Mutating a minibinder against a Methyloceanibacter polyketide cyclase

Target, a polyketide cyclase from Methyloceanibacter (possibly a single domain of it): MRVFKLTLVALAATFAWTAAAEAIEVKKRREAPGKPAEVWAVVGDFCAIKDWHPAVAECEQIEEGGDTFRILTLGDGGKIKEKLTDSDDTSYSYEIIEGPLPVKNYKATLEVGEDDEPDRVEIEWEAEFDADGVEDAEHEDHLRHLQ

Starting minibinder: EELFEVLITLIKKDGTKEFYVAEAVLDKETGKFIPREKYYPVVNGKVDPDNPVFPDMENVVEVKINLLDI

Predicted structure:
């Protein structure tokens, strides 16, 4: 007489897939002469952007609570505060903490990599963000009214 | 000629906002960005790369242009 395992049963795995708004992605690439480490020595400091980005007039690096930030002043006088979130030998990533751009969850990475040709690099910048920053303010007001 | 990515915000007379991504040239004398003619609409948080438009400026009361590749 065998006693058997009850195994069993139907597990209904319910997957709820909700269509969330997709982040907008923006990419930009440029080639430059040099080797990755040499180019990174020129562009890789967080405030080096003042020296290579023509829209940036000033940059101030700030250390707060163990985090690194930069305050950018643009040629038109606009100011942007950005938080360094990750870095390695040839790349860094950051987030916008405060600024005039009406977006949410702005994240970006600057990276220098090898090109196919010797003594040339590819400098890649990419960002992603949500363009519906107005949604949060409108959503909050609507919820109050509906209650 | 160096091109930048910008976010364009059109504010309409009724207070609604429309968002577009465009390429722009920097005017170094003024620090302002001058968008190229094709605007890519942002709808439901998405850019439609296959349907650029010449924006309808009727009922637009304000245009904001902000640098994206920053």
């Amino acid at each position: 007489m065998r006693v058997f395992k009850l195994t069993l049963v139907a597990l209904a795995a319910t997957f709820a897939w909700t269509a969330a708004a997709e982040a907008i992605e923006v990419k930009k690439r440029r080639e430059a002469p040099g080797k990755p480490a040499e180019v990174w020595a020129v562009v890789g400091d967080f405030c080096a952007i003042k020296d290579w980005h023509p829209a940036v007039a000033e940059c101030e690096q700030i250390e707060e609570g163990g985090d690194t930030f930069r305050i950018l002043t643009l040629g038109d006088g606009g100011k942007i505060k950005e938080k360094l979130t990750d870095s390695d030998d040839t790349s860094y990533s950051y987030e916008i903490i405060e600024g005039p751009l009406p977006v949410k969850n702005y994240k970006a990475t600057l990276e220098v990599g090898e090109d196919d040709e010797p003594d040339r690099v590819e400098i890649e910048w990419e960002a992603e963000f949500d363009a519906d920053g107005v949604e949060d303010a409108e959503h909050e007001d609507h919820l109050r009214h509906l209650q | 000629e160096e091109l930048f990515e910008v976010l364009i915000t059109l504010i309409k007379k009724d207070g609604t906002k429309e968002f577009y991504v465009a390429e722009a040239v920097l005017d170094k004398e003024t620090g302002k960005f001058i968008p190229r003619e094709k605007y890519y609409p942002v709808v439901n948080g998405k850019v439609d790369p296959d349907n650029p438009v010449f924006p309808d400026m009727e009922n637009v009361v304000e245009v904001k242009i902000n640098l994206l590749d920053i």

Every structure and every verdict on binding here is computed, and none is measured.

1. What does D69->N do in the binder's C-terminal loop? It is predicted to be neutral, so the starting design remains the running best. D69 forms a salt bridge with target K28, rests against that lysine and W125, and makes a backbone hydrogen bond to target H53. Uncharged asparagine keeps only the hydrogen bond, while the binder shifts and its I70 reaches H53. The salt bridge seems dispensable, or the new fit makes up for it.

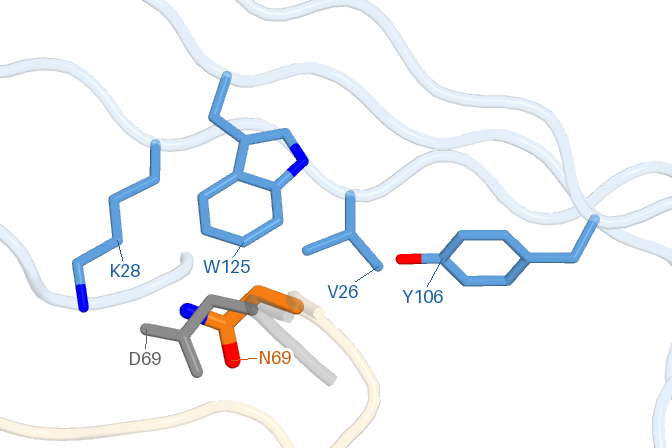
D69->N beside target V26, K28, Y106 and W125, with the old side chain in gray, the new one in orange and target residues in blue. Each close-up shows one of several predicted models, with close polar atoms joined by dashes; the discussion ignores those that don't recur across predictions.

2. How does the binder take F4->L + E5->M + L7->F + L68->K? The calculation strongly disfavors this mutant and cannot place it reliably on the target. In the running best, the first strand lays F4 against target H53 and P54, E5 against V26, and L7 against L101 and P102. Binder L68, in the C-terminal loop, nestles against target L101 and F129 and makes a backbone hydrogen bond to Y106. A charged lysine plausibly suits that greasy spot poorly, but any of the four mutations could be responsible.

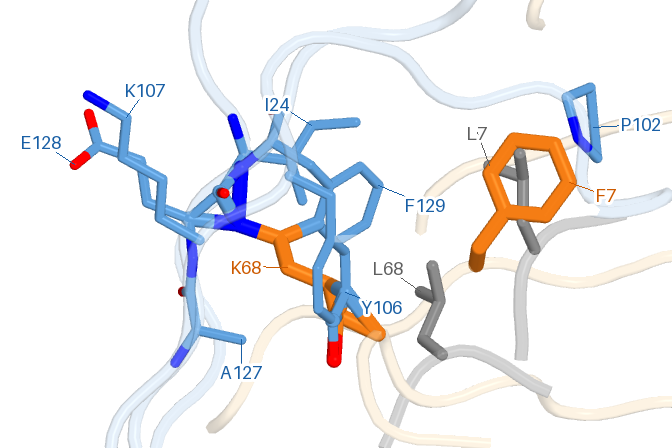
L68->K and L7->F, with target residues including P102, Y106 and F129.

3. What about N66->Y, in the binder's fifth strand? The prediction is neutral, and the mutation is not kept. Asparagine touches target L101, whereas the tyrosine ring spreads across P100, L101 and P102. This nonpolar loop evidently has room for an aromatic ring, but covering more of it brings no predicted gain.

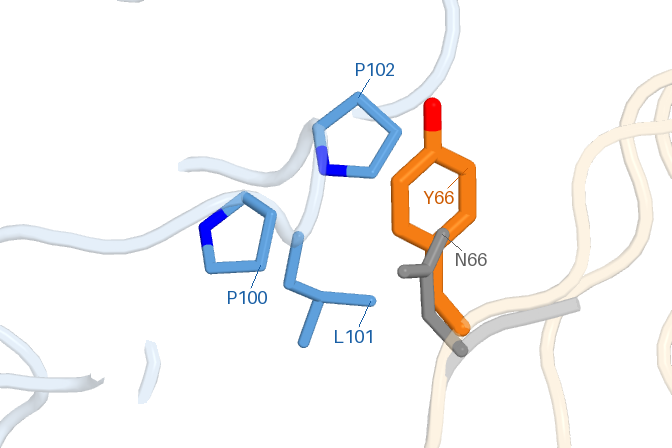
N66->Y with target P100, L101 and P102.

4. Where does L7->A + K17->I + L26->I + L68->M lead? It is predicted to be highly deleterious, and no dependable binding mode emerges. Alanine removes most of the side chain that binder L7 sets against target L101 and P102. The mutations at L26, which lies in the second strand against target P54 and A55, and at L68 keep the hydrophobicity but alter the shape. Binder K17, also in the second strand, has no lasting target contact to lose. Several nonpolar contacts may suffer together.

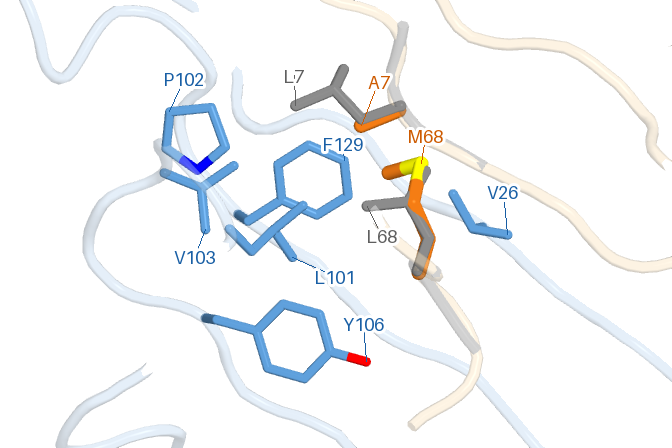
L68->M and L7->A, overlaid on the running best's pose, near target L101, P102, Y106 and F129.

5. Does V42->I, in the binder's fourth strand, make a difference? It comes out neutral in the calculation and is set aside. Valine only grazes target A131, while isoleucine, one carbon larger, settles against target I24. The pairing of two aliphatic side chains is sensible, though it yields no predicted advantage here.

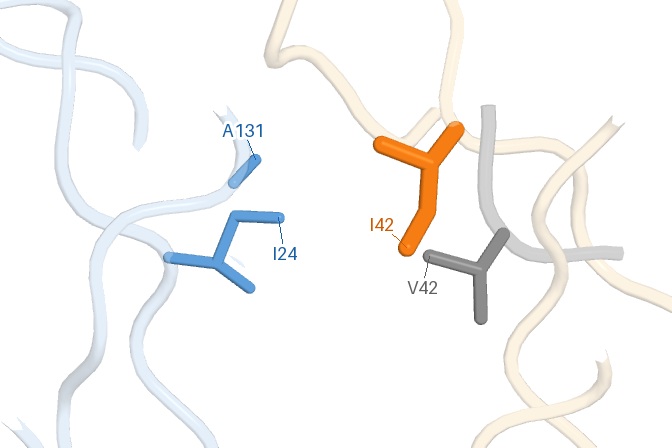
V42->I with target I24 and A131.

6. What comes of F19->L + L26->M + N66->K + L68->Y? The mutant is heavily disfavored by the calculation, and its position on the target is uncertain. Binder F19, in the second strand, gives up the ring that meets target V134, and L26 becomes a more flexible methionine. Beside target L101, the binder acquires a charge at position 66 and a bulky ring at 68. Either could disturb that nonpolar patch, but their effects cannot be separated from the rest.

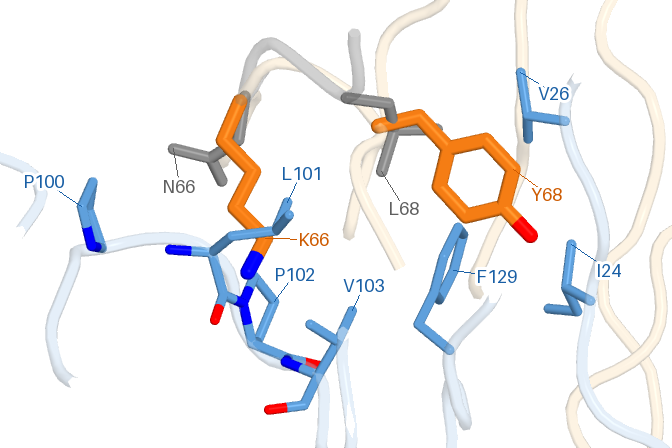
L68->Y and N66->K, superimposed on the running best's pose, near target P100, L101, P102 and F129.

7. How does the pair K28->L + L68->M fare? It is predicted to be strongly deleterious, with no trustworthy pose. The binder's own K28 sits in a loop and merely brushes target P54, whereas L68 lies firmly against target L101 and F129. That makes the swap of branched leucine for unbranched methionine the likelier cause, although losing the lysine could also affect the binder's loop.

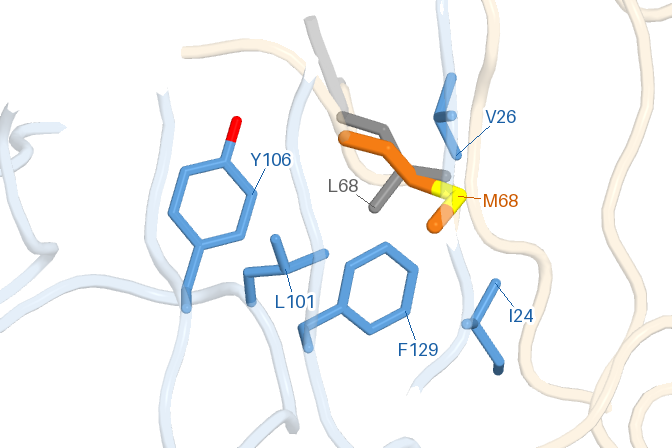
L68->M, set onto the running best's pose, with target I24, V26, L101, Y106 and F129.

8. What happens with F19->I + L26->M + N66->L + D69->W? The calculation disfavors it and again finds no convincing placement. The original binder residues touch target V134, the P54 and A55 pair, L101, and the K28 and W125 pair, respectively. Tryptophan may be too large for the space that aspartate occupies, though that is only a guess. Keeping binder L68 is clearly not enough to secure the pose.

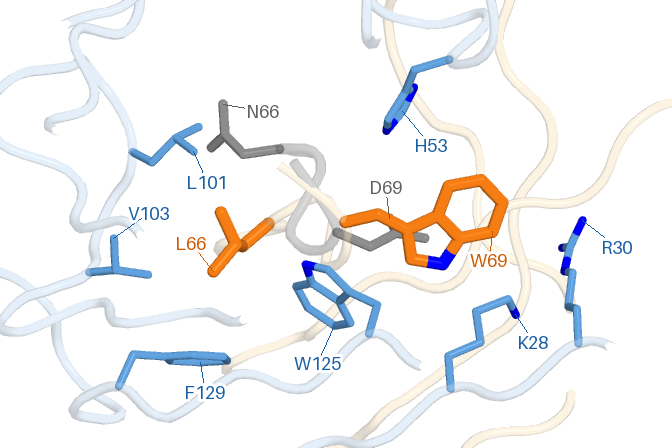
D69->W and N66->L, with target residues including K28, H53, L101 and W125.

9. And F19->L by itself? This mutant is predicted to be neutral and is not carried forward. Leucine leans on target A131 in place of V134, while binder F33 gains contact with target A55 and binder I70 with H53. Position 19 apparently does not need a ring, which suggests that the predicted loss in mutant 6 depends on its other mutations.

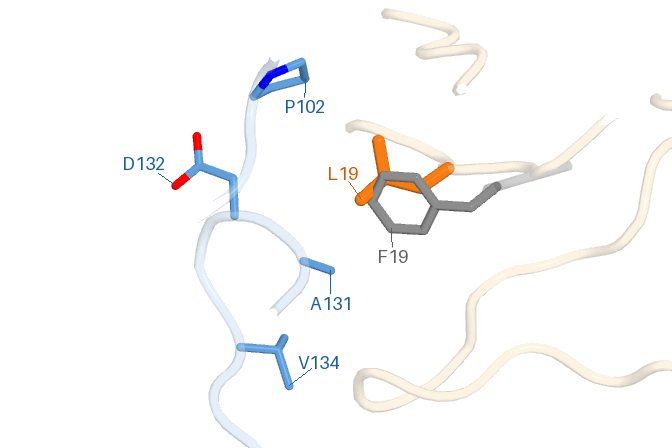
F19->L with target P102, A131, D132 and V134.

10. What is the effect of L67->Y + L68->M? A large deleterious effect is predicted, and the pose is unresolved. Binder L67, in the fifth strand, only skims target H53, A55 and L101, so tyrosine might crowd either that surface or the binder itself. Every mutant that replaces L68 has now fared very badly in the calculation. This points to a close fit against target L101 and F129, though L68 is never mutated alone.

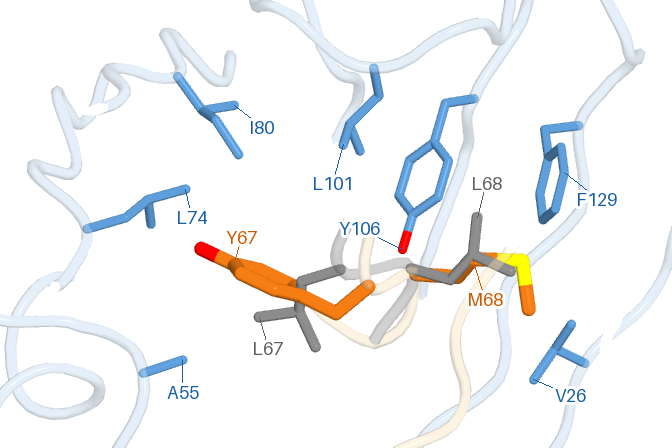
L68->M and L67->Y, with target residues including A55, L101, Y106 and F129.

11. How does V47->L, in a binder loop, turn out? It is favored by the calculation and becomes the running best. Valine rests against target I24, while the longer leucine makes only light contact along I24, E25 and V26. The binder shifts, bringing its V21 against target V26 and moving its F19 from target V134 to A131. Since leucine's own contacts are faint, the predicted gain may come from this reseating.

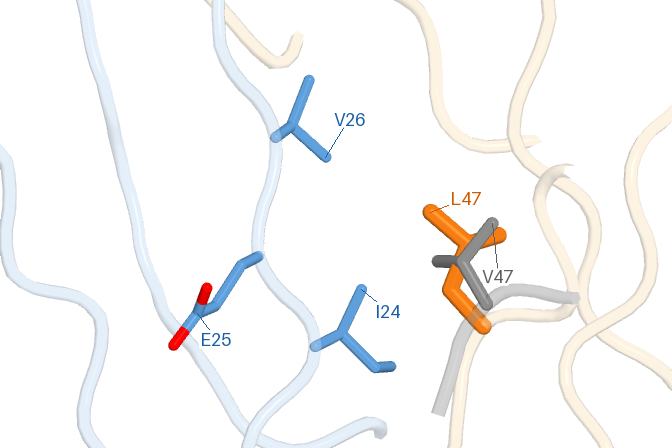
V47->L with target I24, E25 and V26, the earlier binder superimposed on the mutant's pose.

12. With L47 in place, what does F19->M + P49->K do? The pair is predicted to be beneficial, and both mutations join the running best. Binder F19 lies against target A131 and G133, whereas flexible methionine keeps A131 and reaches the nonpolar V134. In a binder loop, P49 has no consistent contact, and its replacement just reaches target E25. Lysine and glutamate carry complementary charges, but the contact is slight, and neither mutation can claim the credit alone.

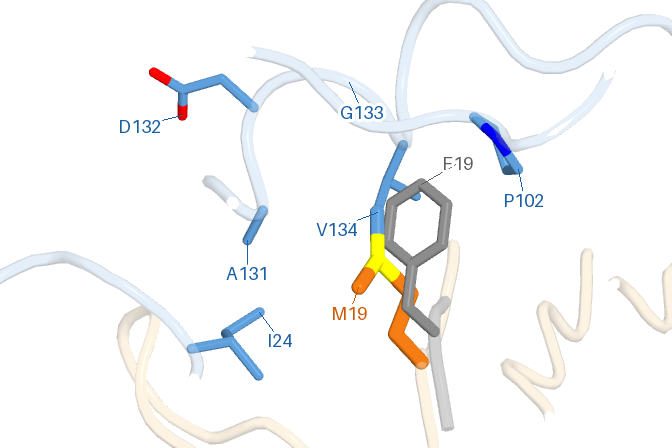
F19->M with target residues including A131, G133 and V134.

13. What about F33->N, in the binder's third strand? The calculation disfavors it, so F33 stays. Phenylalanine makes only glancing contact with target A55; asparagine makes no lasting contact, and the pose moves. So small a lost contact hardly explains the result. The ring may help support the binder's own structure.

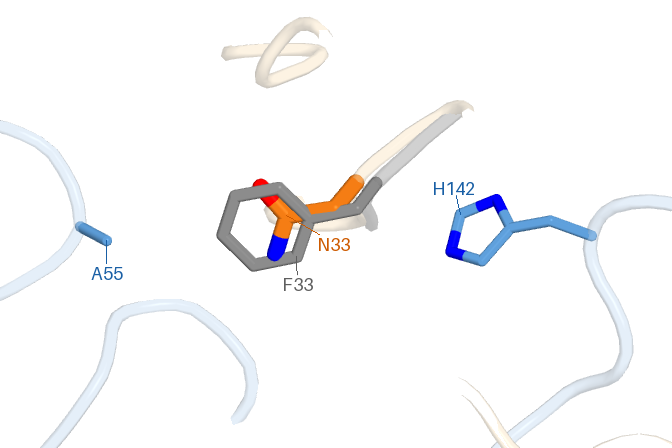
F33->N with target A55 and H142.

14. How does E5->I + K38->L + V42->I + D69->N compare? This mutant is favored by the calculation, and all four mutations enter the running best. Binder E5 touches target V26, while isoleucine, well suited to a strand, spans V26 and K28. Binder position 38, in a loop, has no stable target contact either way, and position 42 meets target I24 as before. N69 drops the salt bridge to target K28 but keeps W125 and the backbone hydrogen bond to H53. The pose shifts, and binder V21 leaves target V26. Because V42->I and D69->N were each predicted to be neutral in the starting design, I5 is a tempting explanation, but it is not isolated.

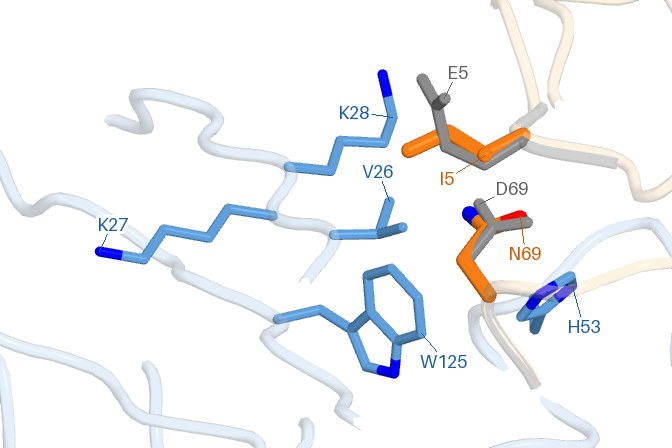
E5->I and D69->N with target V26, K27, K28, H53 and W125.

15. What does F4->N do to the binder's first strand? It is predicted to be deleterious and is dropped. The phenylalanine ring lies against target H53 and P54, whereas asparagine only brushes target K28 and H53. Binder F33 gains contact with target A55, without making up the difference. Histidine and proline both offer rings to lie against, which a small polar amide probably covers poorly.

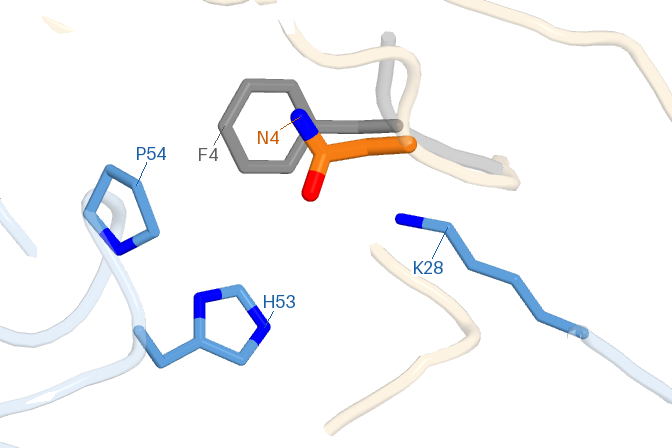
F4->N with target K28, H53 and P54.

16. What follows from I5->P + M19->F? The pair is disfavored by the calculation, leaving the running best unchanged. At binder position 5, proline keeps target V26 but loses K28. At 19, phenylalanine meets target V134, where methionine had only been grazing P102 and A131. The binder shifts, its E2 trades target P54 for a salt bridge with K28, and its F33 meets target A55. Proline lacks a backbone NH and may distort the first strand, but the return to phenylalanine could contribute too.

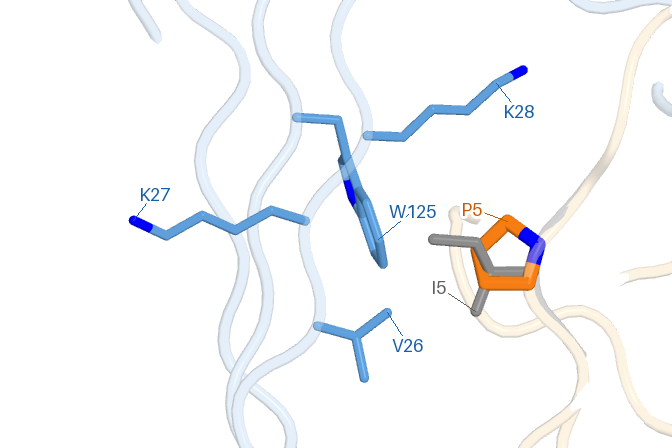
I5->P with target V26, K27, K28 and W125.

The best design overall is mutant 14, which carries E5->I + F19->M + K38->L + V42->I + V47->L + P49->K + D69->N. It is strongly favored over the starting design by the calculation, and its interface is predicted with confidence.

Final sequence: EELFIVLITLIKKDGTKEMYVAEAVLDKETGKFIPRELYYPIVNGKLDKDNPVFPDMENVVEVKINLLNI

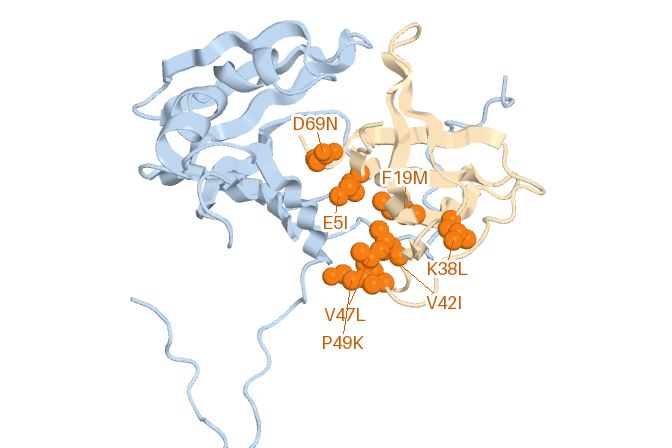
The final complex, with the target in pale blue, the binder in pale orange and side chains that differ from the start as orange spheres.

Against this target, the predictions favor a largely nonpolar binding face held in place by backbone hydrogen bonds. In the binder's tail, L68 meets target L101 and F129, and I70 meets target L72, L74 and I80. Backbone bonds link binder L3, L68, N69 and I70 to target K28, Y106, H53 and Y94, respectively. Binder F4 and L26 cover the target loop from H53 to A55, while L7 and N66 cover L101 and P102. Along the target strand from I24 to K28, the favored design places the aliphatic I5, I42 and L47, though only L47 earns a predicted gain on its own.

There appears to be some latitude in the binder, with leucine tolerated at 19, tyrosine at 66 and either aspartate or asparagine at 69. The predictions argue against swapping the rings at 4 and 33 for a small polar side chain. On the less direct evidence of combined mutations, they also favor keeping proline out of position 5 and leaving the leucines at 7, 26 and especially 68 alone.